# Adapting a nanobody to an acidic, partly greasy face of ADP-ribose pyrophosphatase

The target is ADP-ribose pyrophosphatase, an enzyme that hydrolyses ADP-ribose. The binder is a nanobody of 114 residues. All structures and binding outcomes here come from computation; none has been measured in the laboratory.

Target sequence: MMSLMPKIGVGVLVFREGKLLLGRRKGSHGAGFWSAPGGHLEFGETPEQCAMRETLEETGLSLDVVQPGPWVNDIFTAEQKHYVTLFCIAESKAGQGEPINTEPEKCEGWGWYDCEQLPQPLFQPLEDLIEKVGNIKNLI

Starting nanobody sequence: QVQLVESGGGLVQVGGSLRLSCVVSGSVSSKAVMGWYRQAPGKRREMVADISSSGHTAYAGSVKGRFTISRDNAKKTSYLQMNNVKPEDTGVYYCRLGYGSYYWGQGTQVTVSS

Predicted starting complex, target first:
Amino acid sequence: MMSLMPKIGVGVLVFREGKLLLGRRKGSHGAGFWSAPGGHLEFGETPEQCAMRETLEETGLSLDVVQPGPWVNDIFTAEQKHYVTLFCIAESKAGQGEPINTEPEKCEGWGWYDCEQLPQPLFQPLEDLIEKVGNIKNLI
Amino acid sequence: QVQLVESGGGLVQVGGSLRLSCVVSGSVSSKAVMGWYRQAPGKRREMVADISSSGHTAYAGSVKGRFTISRDNAKKTSYLQMNNVKPEDTGVYYCRLGYGSYYWGQGTQVTVSS
Repeated sequence: MMSLMPKIGVGVLVFREGKLLLGRRKGSHGAGFWSAPGGHLEFGETPEQCAMRETLEETGLSLDVVQPGPWVNDIFTAEQKHYVTLFCIAESKAGQGEPINTEPEKCEGWGWYDCEQLPQPLFQPLEDLIEKVGNIKNLI
Repeated sequence: QVQLVESGGGLVQVGGSLRLSCVVSGSVSSKAVMGWYRQAPGKRREMVADISSSGHTAYAGSVKGRFTISRDNAKKTSYLQMNNVKPEDTGVYYCRLGYGSYYWGQGTQVTVSS
């Protein structure tokens, strides 16, 4: 009943000099898969606010511009999870620092990756986004 | 409606300290990132510091180690402690609150004199 309701996630496509920010997940759901920063949309929060908050909390990066992007729908039946992930598109300039790994129990670290040669395997919402849009750089 | 009111600006000598405050009023998410930006004459508005509701911070390289951002979630207030100020810190300091188009205060002038 209430435990079977979909959740709203936000994934944050942070670009710097044409590269995408990714980290390898660990410790729980999706461990070993590469993902963008992100988290759950909180009550009273816009997707753009969530994008800024989660990126700051997970990577220490400040975002100047956050634009809405596409969404994807993922049903993980075996885990009884259902997410609608709202992707946001953002830029972080080199003068705004380098990412730090604030949650080492959940992430192996953050790096900048060429959109033509993304690391594999990708976390399912990001894989589904790429299926939808072709190449991630098409969003910028 | 949301309002942001800055205070604490003024004249400060090189090497001195100043504390800025920003009070947010109105109905806004307690999860919003709060921050400070500044604009020097003839320059673009630039980020100074951000702080999340859980206390995670980011700083511009030019102020790291000299400025400290903090917040009091119960009072809906952010603070910018400016230490060891330099002439290049002169400008109008704006409080910001992340929400799509960003809420900004009217700004408070900080002038660093020798």

Residues are numbered sequentially along each chain shown. The site poses a mixed chemical problem. One target helix offers the acidic Glu48 and Glu57, the polar Gln49, the basic Arg53 and the greasy Met52 and Leu56. Beside it lie a loop with Glu42 and Glu45 and a strand running through Asp64, Val65 and Val66. A binder must therefore satisfy several negative charges while also covering hydrophobic side chains.

The starting nanobody divides this work among its loops. In CDR1, Lys31 lies against target Glu42 and Glu45, and Val33 sits on Met52, Arg53 and Leu56. In CDR2, Asp50 hydrogen-bonds to Ser62, while Ser52, Ser54 and His56 gather around Glu57. CDR3 brings Gly98, Tyr99 and Tyr102 to Gln49, Thr46 and Asp64, and framework Tyr37 also hydrogen-bonds to Asp64.

## 1. Trial 1: T57D

This change replaces Thr57 in CDR2 with aspartate. In the starting design, the threonine makes only slight contact with target Leu56, at the margin of the interface.

The variant comes out behind in the prediction, so the starting design remains the best design so far. The model gives no trustworthy placement for the aspartate version. Since neighbouring CDR2 residues meet target Glu57, an added negative charge may be unwelcome here, although the sparse contacts of Thr57 cannot confirm it.

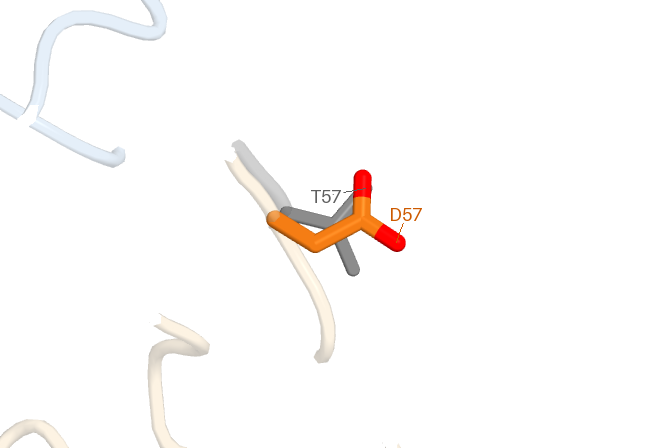
Close-up of T57D, with the old side chain in gray and the new one in orange; target residues are shown in blue where close enough, and none is here. Each close-up shows one of several predicted models, with close polar atoms joined by dashes; the text goes by what most predictions agree on, which may be fewer bonds.

## 2. Trial 2: Y99S and Y102F

Two CDR3 changes are made together. Tyr99 lies against target Thr46 and Gln49. Tyr102 packs against Asp64 and also hydrogen-bonds to that residue's backbone.

Predicted affinity rises, and the double variant becomes the best design so far. Ser99 now hydrogen-bonds to Gln49, while Phe102 spreads over Met52, Asp64 and Val65. Elsewhere, the hydrogen bond from binder Tyr37 to Asp64 disappears. A plausible reason for the gain is that phenylalanine suits the greasy Met52 and Val65, but the trial cannot divide the credit between the two changes.

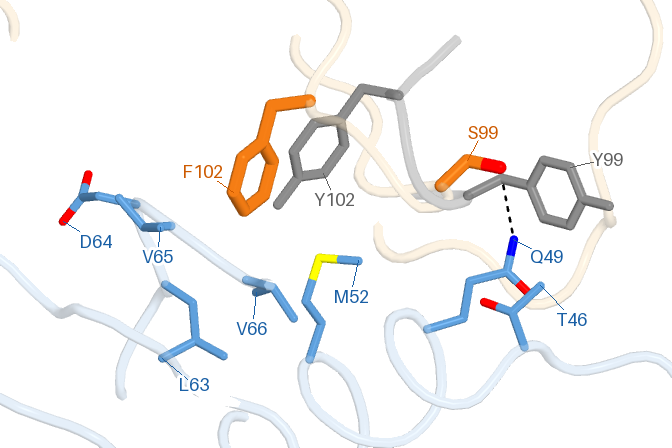
Close-up of Y99S and Y102F, with target residues Thr46, Gln49, Met52, Leu63, Asp64, Val65 and Val66.

## 3. Trial 3: R96T

Arg96 stands at the start of CDR3, where its side chain hydrogen-bonds to the backbone of target Leu63. The change puts a much shorter, uncharged threonine in its place.

The result is a large predicted loss, and the best design so far is unchanged. No reliable arrangement of the complex emerges with Thr96. The likely reason is that threonine is too short to replace arginine's link to the Leu63 backbone.

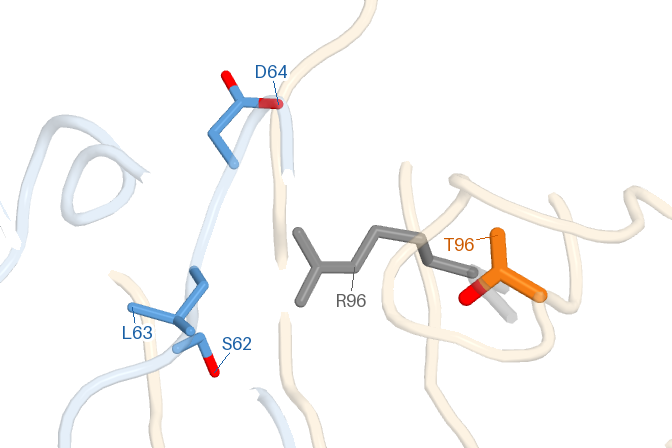
Close-up of R96T, with target residues Ser62, Leu63 and Asp64.

## 4. Trial 4: S52R and F102E

This trial pairs a CDR2 change with one in CDR3. Ser52 hydrogen-bonds to target Glu57 and packs against it. Phe102 covers Met52, Asp64 and Val65.

The pair scores far below the best design so far, which stays in place. The model cannot settle on a dependable pose for either new side chain. Glutamate at position 102 would bring negative charge towards Asp64 and give up a greasy surface, a probable handicap. Because Arg52 arrives at the same time, however, the loss cannot be assigned to either change.

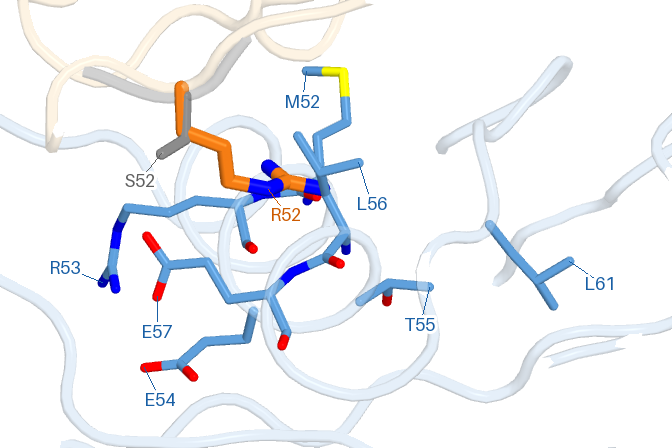
Close-up of S52R, the variant laid onto the earlier design's pose, with target residues Met52, Arg53, Glu54, Thr55, Leu56, Glu57 and Leu61.

## 5. Trial 5: R96P

Arg96 is changed again, this time to proline. The residue being replaced still supplies the side-chain hydrogen bond to the backbone of Leu63.

The variant scores below the best design so far and is not carried forward. Pro96 keeps no lasting contact with the target. The surroundings also rearrange: binder Tyr37 and Met47 move against target Lys93, and Asp50 forms a salt bridge with it. In exchange, Ser52 loses its hydrogen bond to Glu57, Ser99 loses its bond to Gln49, and Phe102 leaves Met52. Proline's side chain cannot hydrogen-bond, which probably explains why arginine's role goes unfilled.

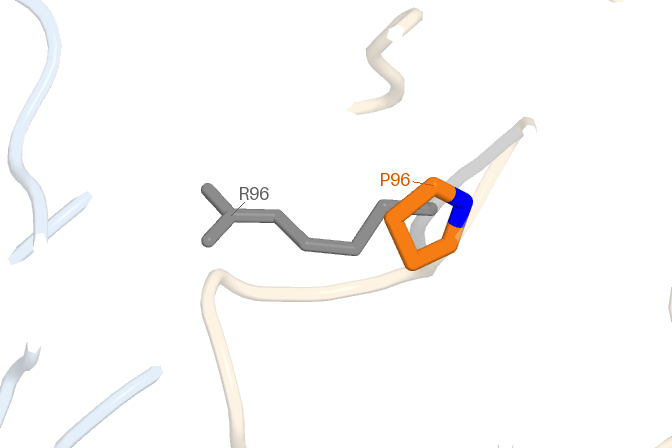
Close-up of R96P, the old binder laid onto the new pose, with no target residue close enough to be drawn.

## 6. Trial 6: V33T

Val33 in CDR1 packs against Met52, Arg53 and Leu56 on the target helix. Threonine is similar in size but exchanges a methyl group for a hydroxyl.

Predicted affinity falls sharply, leaving the best design so far as it was. With Thr33, the computed complex loses its credible placement. The probable reason is polarity: a hydroxyl is less at home than a methyl beside Met52 and Leu56.

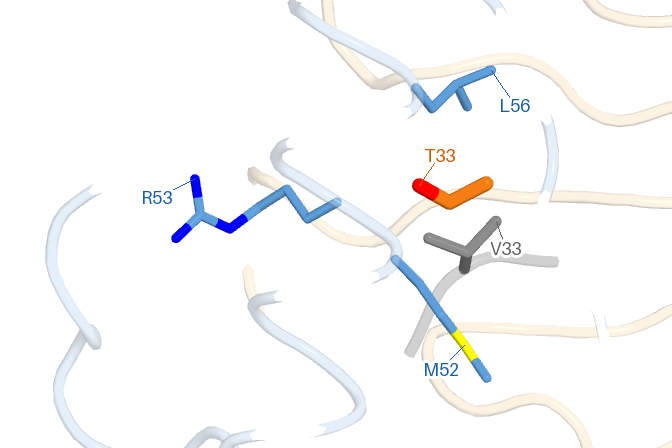
Close-up of V33T, with target residues Met52, Arg53 and Leu56.

## 7. Trial 7: A58Y

Ala58 lies in CDR2, where its small side chain rests against target Gly60. The change introduces tyrosine, with a bulky aromatic ring.

This variant comes out far behind in the prediction and is set aside. The model offers no convincing position for the tyrosine. Size is the likeliest obstacle, since a contact formed by alanine and glycine may leave little space for a large ring.

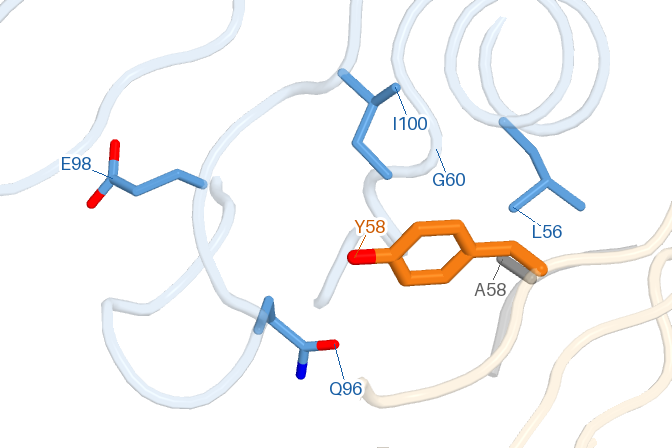
Close-up of A58Y, with target residues Leu56, Gly60, Gln96, Glu98 and Ile100.

## 8. Trial 8: I51L and R96K

Ile51 in CDR2 makes only slight contact with target Leu56, and its change to leucine keeps it hydrophobic. In the same variant, Arg96, bonded to the backbone of Leu63, becomes lysine and keeps its positive charge.

The outcome is a large predicted loss, so neither change enters the best design so far. A stable binding arrangement is missing for both new residues. Lysine may not reproduce arginine's hydrogen bonding despite sharing its charge, but the accompanying I51L prevents a firm conclusion.

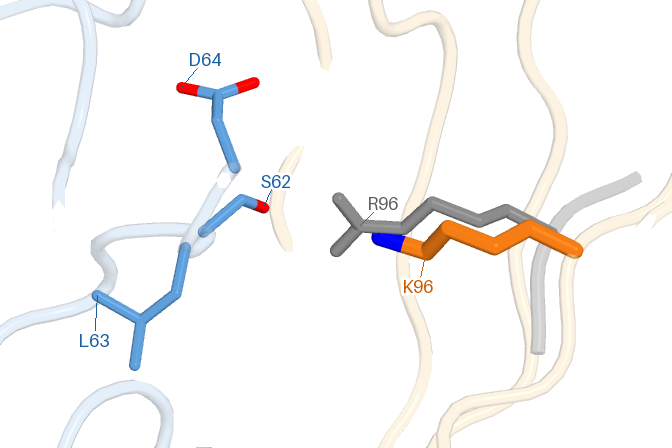
Close-up of R96K, with target residues Ser62, Leu63 and Asp64.

## 9. Trial 9: G100I

Gly100, in the middle of CDR3, lightly touches Thr46, Glu48, Gln49 and Val66. Isoleucine adds a branched hydrophobic side chain at this point.

The variant comes out behind in the prediction, and the best design so far is retained. Ile100 packs against Asp64, binder Ser29 meets Glu45, and Tyr37 regains a hydrogen bond to Asp64. Three polar links vanish, however: the salt bridge from Lys31 to Glu42, the bond from Ser52 to Glu57, and the bond from Arg96 to the Leu63 backbone. The bulk of isoleucine may force this costly exchange.

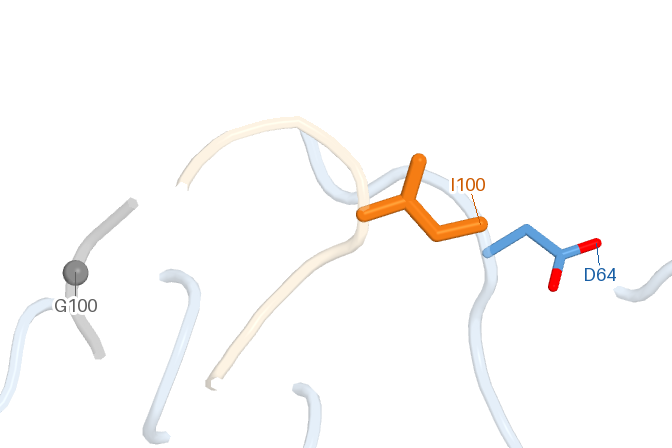
Close-up of G100I, the old binder laid onto the new pose, with target residue Asp64.

## 10. Trial 10: G98R

Gly98 in CDR3 has slight contact with Gln49 and Met52. The change gives this position a long, positively charged side chain.

Predicted affinity drops by a large margin, and glycine stays in the best design so far. No persuasive pose is found for Arg98. The side chain is probably too large for a position that glycine occupies so close to the target helix, even though acidic residues lie nearby.

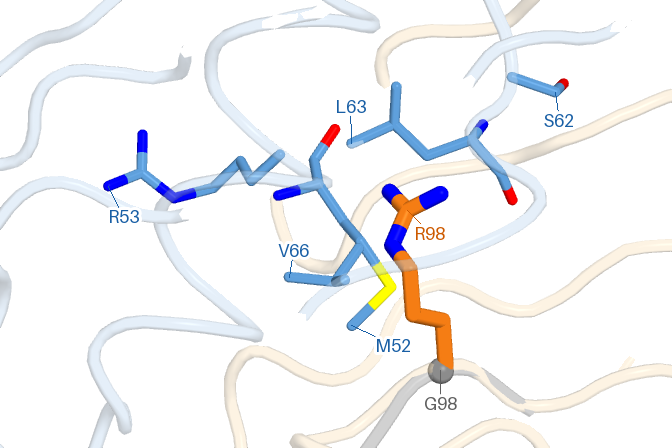
Close-up of G98R, the variant laid onto the earlier design's pose, with target residues Met52, Arg53, Ser62, Leu63 and Val66.

## 11. Trial 11: G100S

Position 100 is revisited with serine, which is small and polar. The glycine it replaces grazes Thr46, Glu48, Gln49 and Val66.

The serine variant scores above its predecessor and becomes the best design so far. Ser100 itself only skims Thr46 and Glu48, while neighbouring Ser99 now also packs against Gln49. A small polar residue is compatible with these polar neighbours, but such modest contact changes do not really explain the predicted gain.

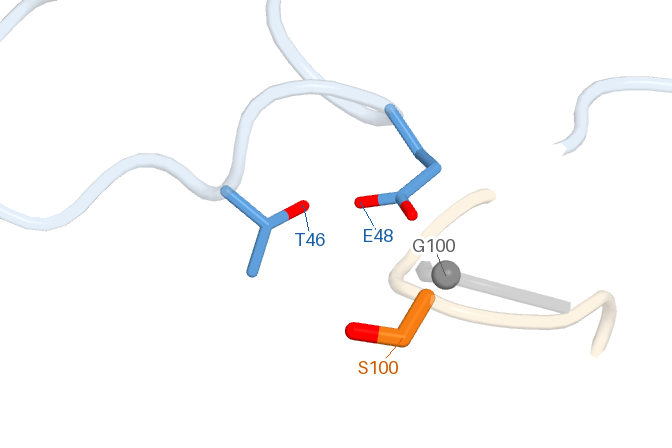
Close-up of G100S, with target residues Thr46 and Glu48.

## 12. Trial 12: R96H and G98T

Two CDR3 residues change at once. Arg96 hydrogen-bonds to the backbone of Leu63, and Gly98 lightly touches Gln49 and Met52.

The combination brings a large predicted loss, leaving the best design so far intact. His96 only brushes target Lys93, whereas Thr98 packs against Met52. Binder Tyr37 and Met47 shift onto Lys93, with Met47 also reaching Gln96. Ser52 and Ser99 lose their hydrogen bonds to Glu57 and Gln49, and Phe102 loses Met52. The missing arginine bond is a reasonable suspect, but this pairing alone cannot separate the two effects.

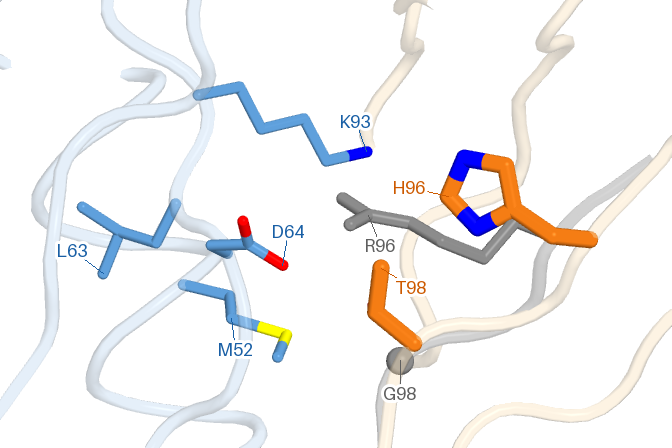
Close-up of R96H and G98T, with target residues Met52, Leu63, Asp64 and Lys93.

## 13. Trial 13: S29L

Ser29 in CDR1 uses its side chain to hydrogen-bond to the backbone of target Gly44. Leucine is larger and purely hydrophobic.

The variant scores far below the best design so far, which does not change. The prediction fails to fix a trustworthy binding position for it. Leucine cannot form the serine's side-chain hydrogen bond, a likely contributor to the loss.

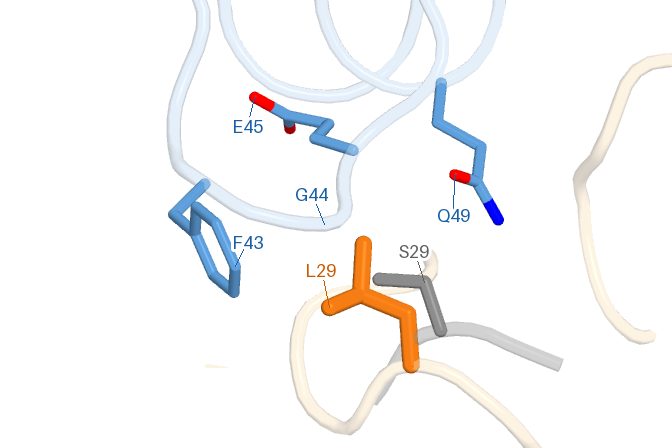
Close-up of S29L, with target residues Phe43, Gly44, Glu45 and Gln49.

## 14. Trial 14: V33L

Val33 still packs against Met52, Arg53 and Leu56. Leucine preserves its hydrophobic character but is one carbon larger.

Predicted affinity falls heavily, and valine remains. With Leu33, the model finds no binding arrangement worth relying on. Because the greasy character is unchanged, the inference is that this contact is sensitive to size and shape as well as polarity.

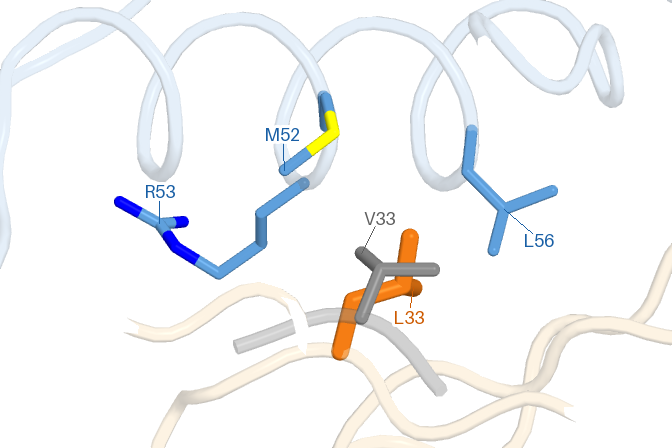
Close-up of V33L, with target residues Met52, Arg53 and Leu56.

## 15. Trial 15: I51L and G98H

Ile51, which slightly touches Leu56, becomes leucine. Gly98, lightly placed against Gln49 and Met52, becomes histidine.

The pair comes out far behind in the prediction, so both original residues stay. Neither replacement has a dependable modelled position. The histidine ring may be too bulky for position 98, but I51L accompanies it and the responsibility remains unresolved.

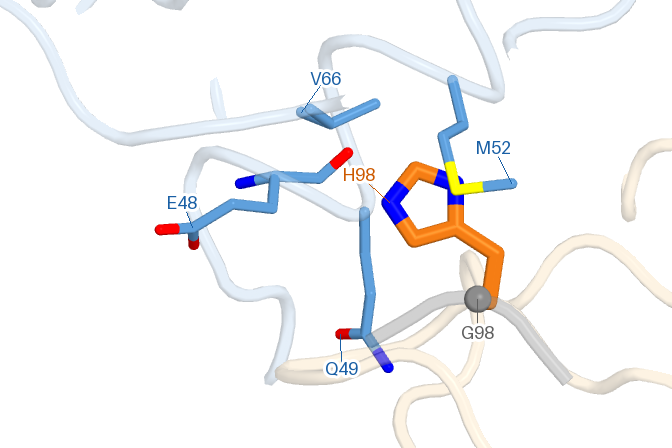
Close-up of G98H, the variant laid onto the earlier design's pose, with target residues Glu48, Gln49, Met52 and Val66.

## 16. Trial 16: R96M

Arg96, with its hydrogen bond to the backbone of Leu63, is now changed to methionine. The new side chain is long and flexible but uncharged.

A large predicted loss follows, and the best design so far keeps its arginine. The computed pose is no longer credible. Length alone seems insufficient here: methionine lacks the hydrogen-bonding groups that arginine brings to Leu63.

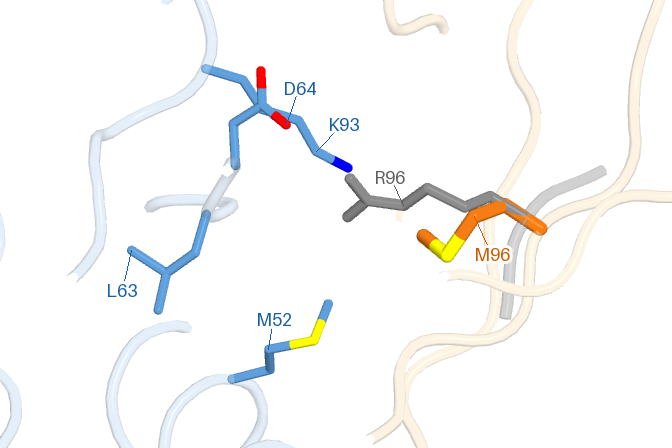
Close-up of R96M, with target residues Met52, Leu63, Asp64 and Lys93.

## 17. Trial 17: G98T

Threonine is placed at position 98 with Arg96 left intact. The outgoing Gly98 makes only faint contact with Gln49 and Met52.

The change produces a predicted gain, and Thr98 joins the best design so far. It packs against Glu48 and Met52, while its backbone hydrogen-bonds to Gln49. Tyr37 gains a hydrogen bond to Asp64, and the backbone of Ser99 bonds to Thr46, although Ser99 gives up its earlier contacts with Gln49. Threonine's modest size and mixed polar and greasy character probably suit this spot.

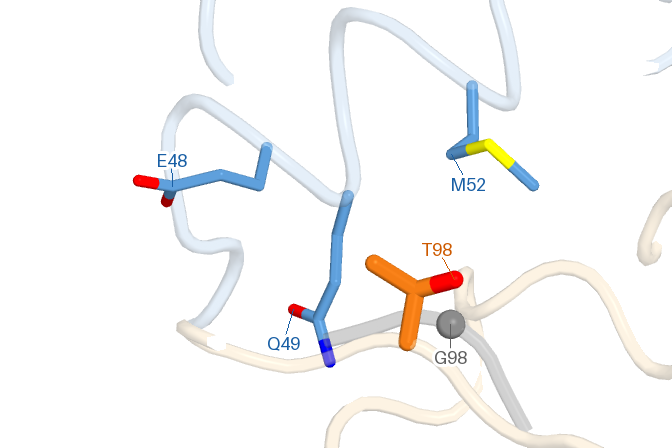
Close-up of G98T, with target residues Glu48, Gln49 and Met52.

## 18. Trial 18: S29L and V33I

Both changes fall in CDR1. Ser29 now has only light contact with Gly44, Glu45 and Gln49, while Val33 packs against Met52, Arg53 and Leu56.

The double variant scores far below the best design so far and is not adopted. No convincing placement survives for either new residue. Added hydrophobic bulk may be poorly tolerated in this loop, but the trial does not show how much V33I contributes.

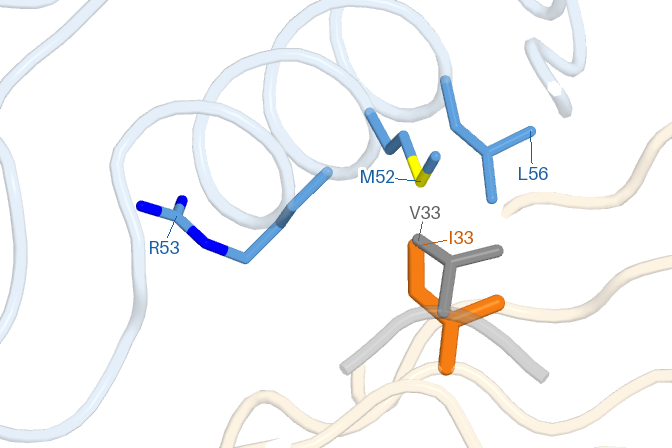
Close-up of V33I, with target residues Met52, Arg53 and Leu56.

## The final design

The overall best is the design from trial 17. It carries G98T, Y99S, G100S and Y102F, and its predicted affinity is far above that of the starting nanobody.

Final nanobody sequence: QVQLVESGGGLVQVGGSLRLSCVVSGSVSSKAVMGWYRQAPGKRREMVADISSSGHTAYAGSVKGRFTISRDNAKKTSYLQMNNVKPEDTGVYYCRLTSSSFYWGQGTQVTVSS

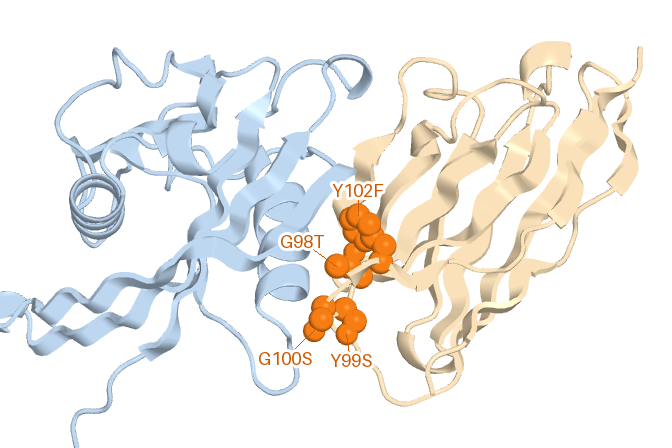
The whole final complex, with the target in pale blue, the binder in pale orange, and the side chains that differ from the start (G98T, Y99S, G100S and Y102F) as orange spheres.

## What this target wants from a binder

The predictions favor a compact hydrophobic residue at binder position 33, facing Met52, Arg53 and Leu56. Valine serves there; threonine and leucine each fail alone, while isoleucine was tried only alongside S29L. At position 29, small, polar serine is preferred to leucine.

Position 96 calls for arginine, whose side chain bonds to the Leu63 backbone. Threonine, proline and methionine each lose on their own. Lysine and histidine also appear in losing variants, but always with another change.

The middle of CDR3 favors small side chains. Threonine is favored at 98 when Arg96 is kept, whereas arginine is not; histidine there was tested only with I51L. Serine is favored at 100 and isoleucine is not. Ser99 and Phe102 are supported as a pair, with Phe102 offering an aromatic surface to Asp64 and Val65 in the final model.

In CDR2, Ser52, Ser54 and His56 surround Glu57, and Asp50 meets Ser62. In CDR1, Lys31 pairs with Glu42. These contacts are worth preserving, though most were never tested by substitution. Large residues at position 58 and added negative charge at position 57 are best avoided, and acid at position 102 is doubtful. For this target, the predictions favor small, well-matched changes around an intact Arg96 and Val33.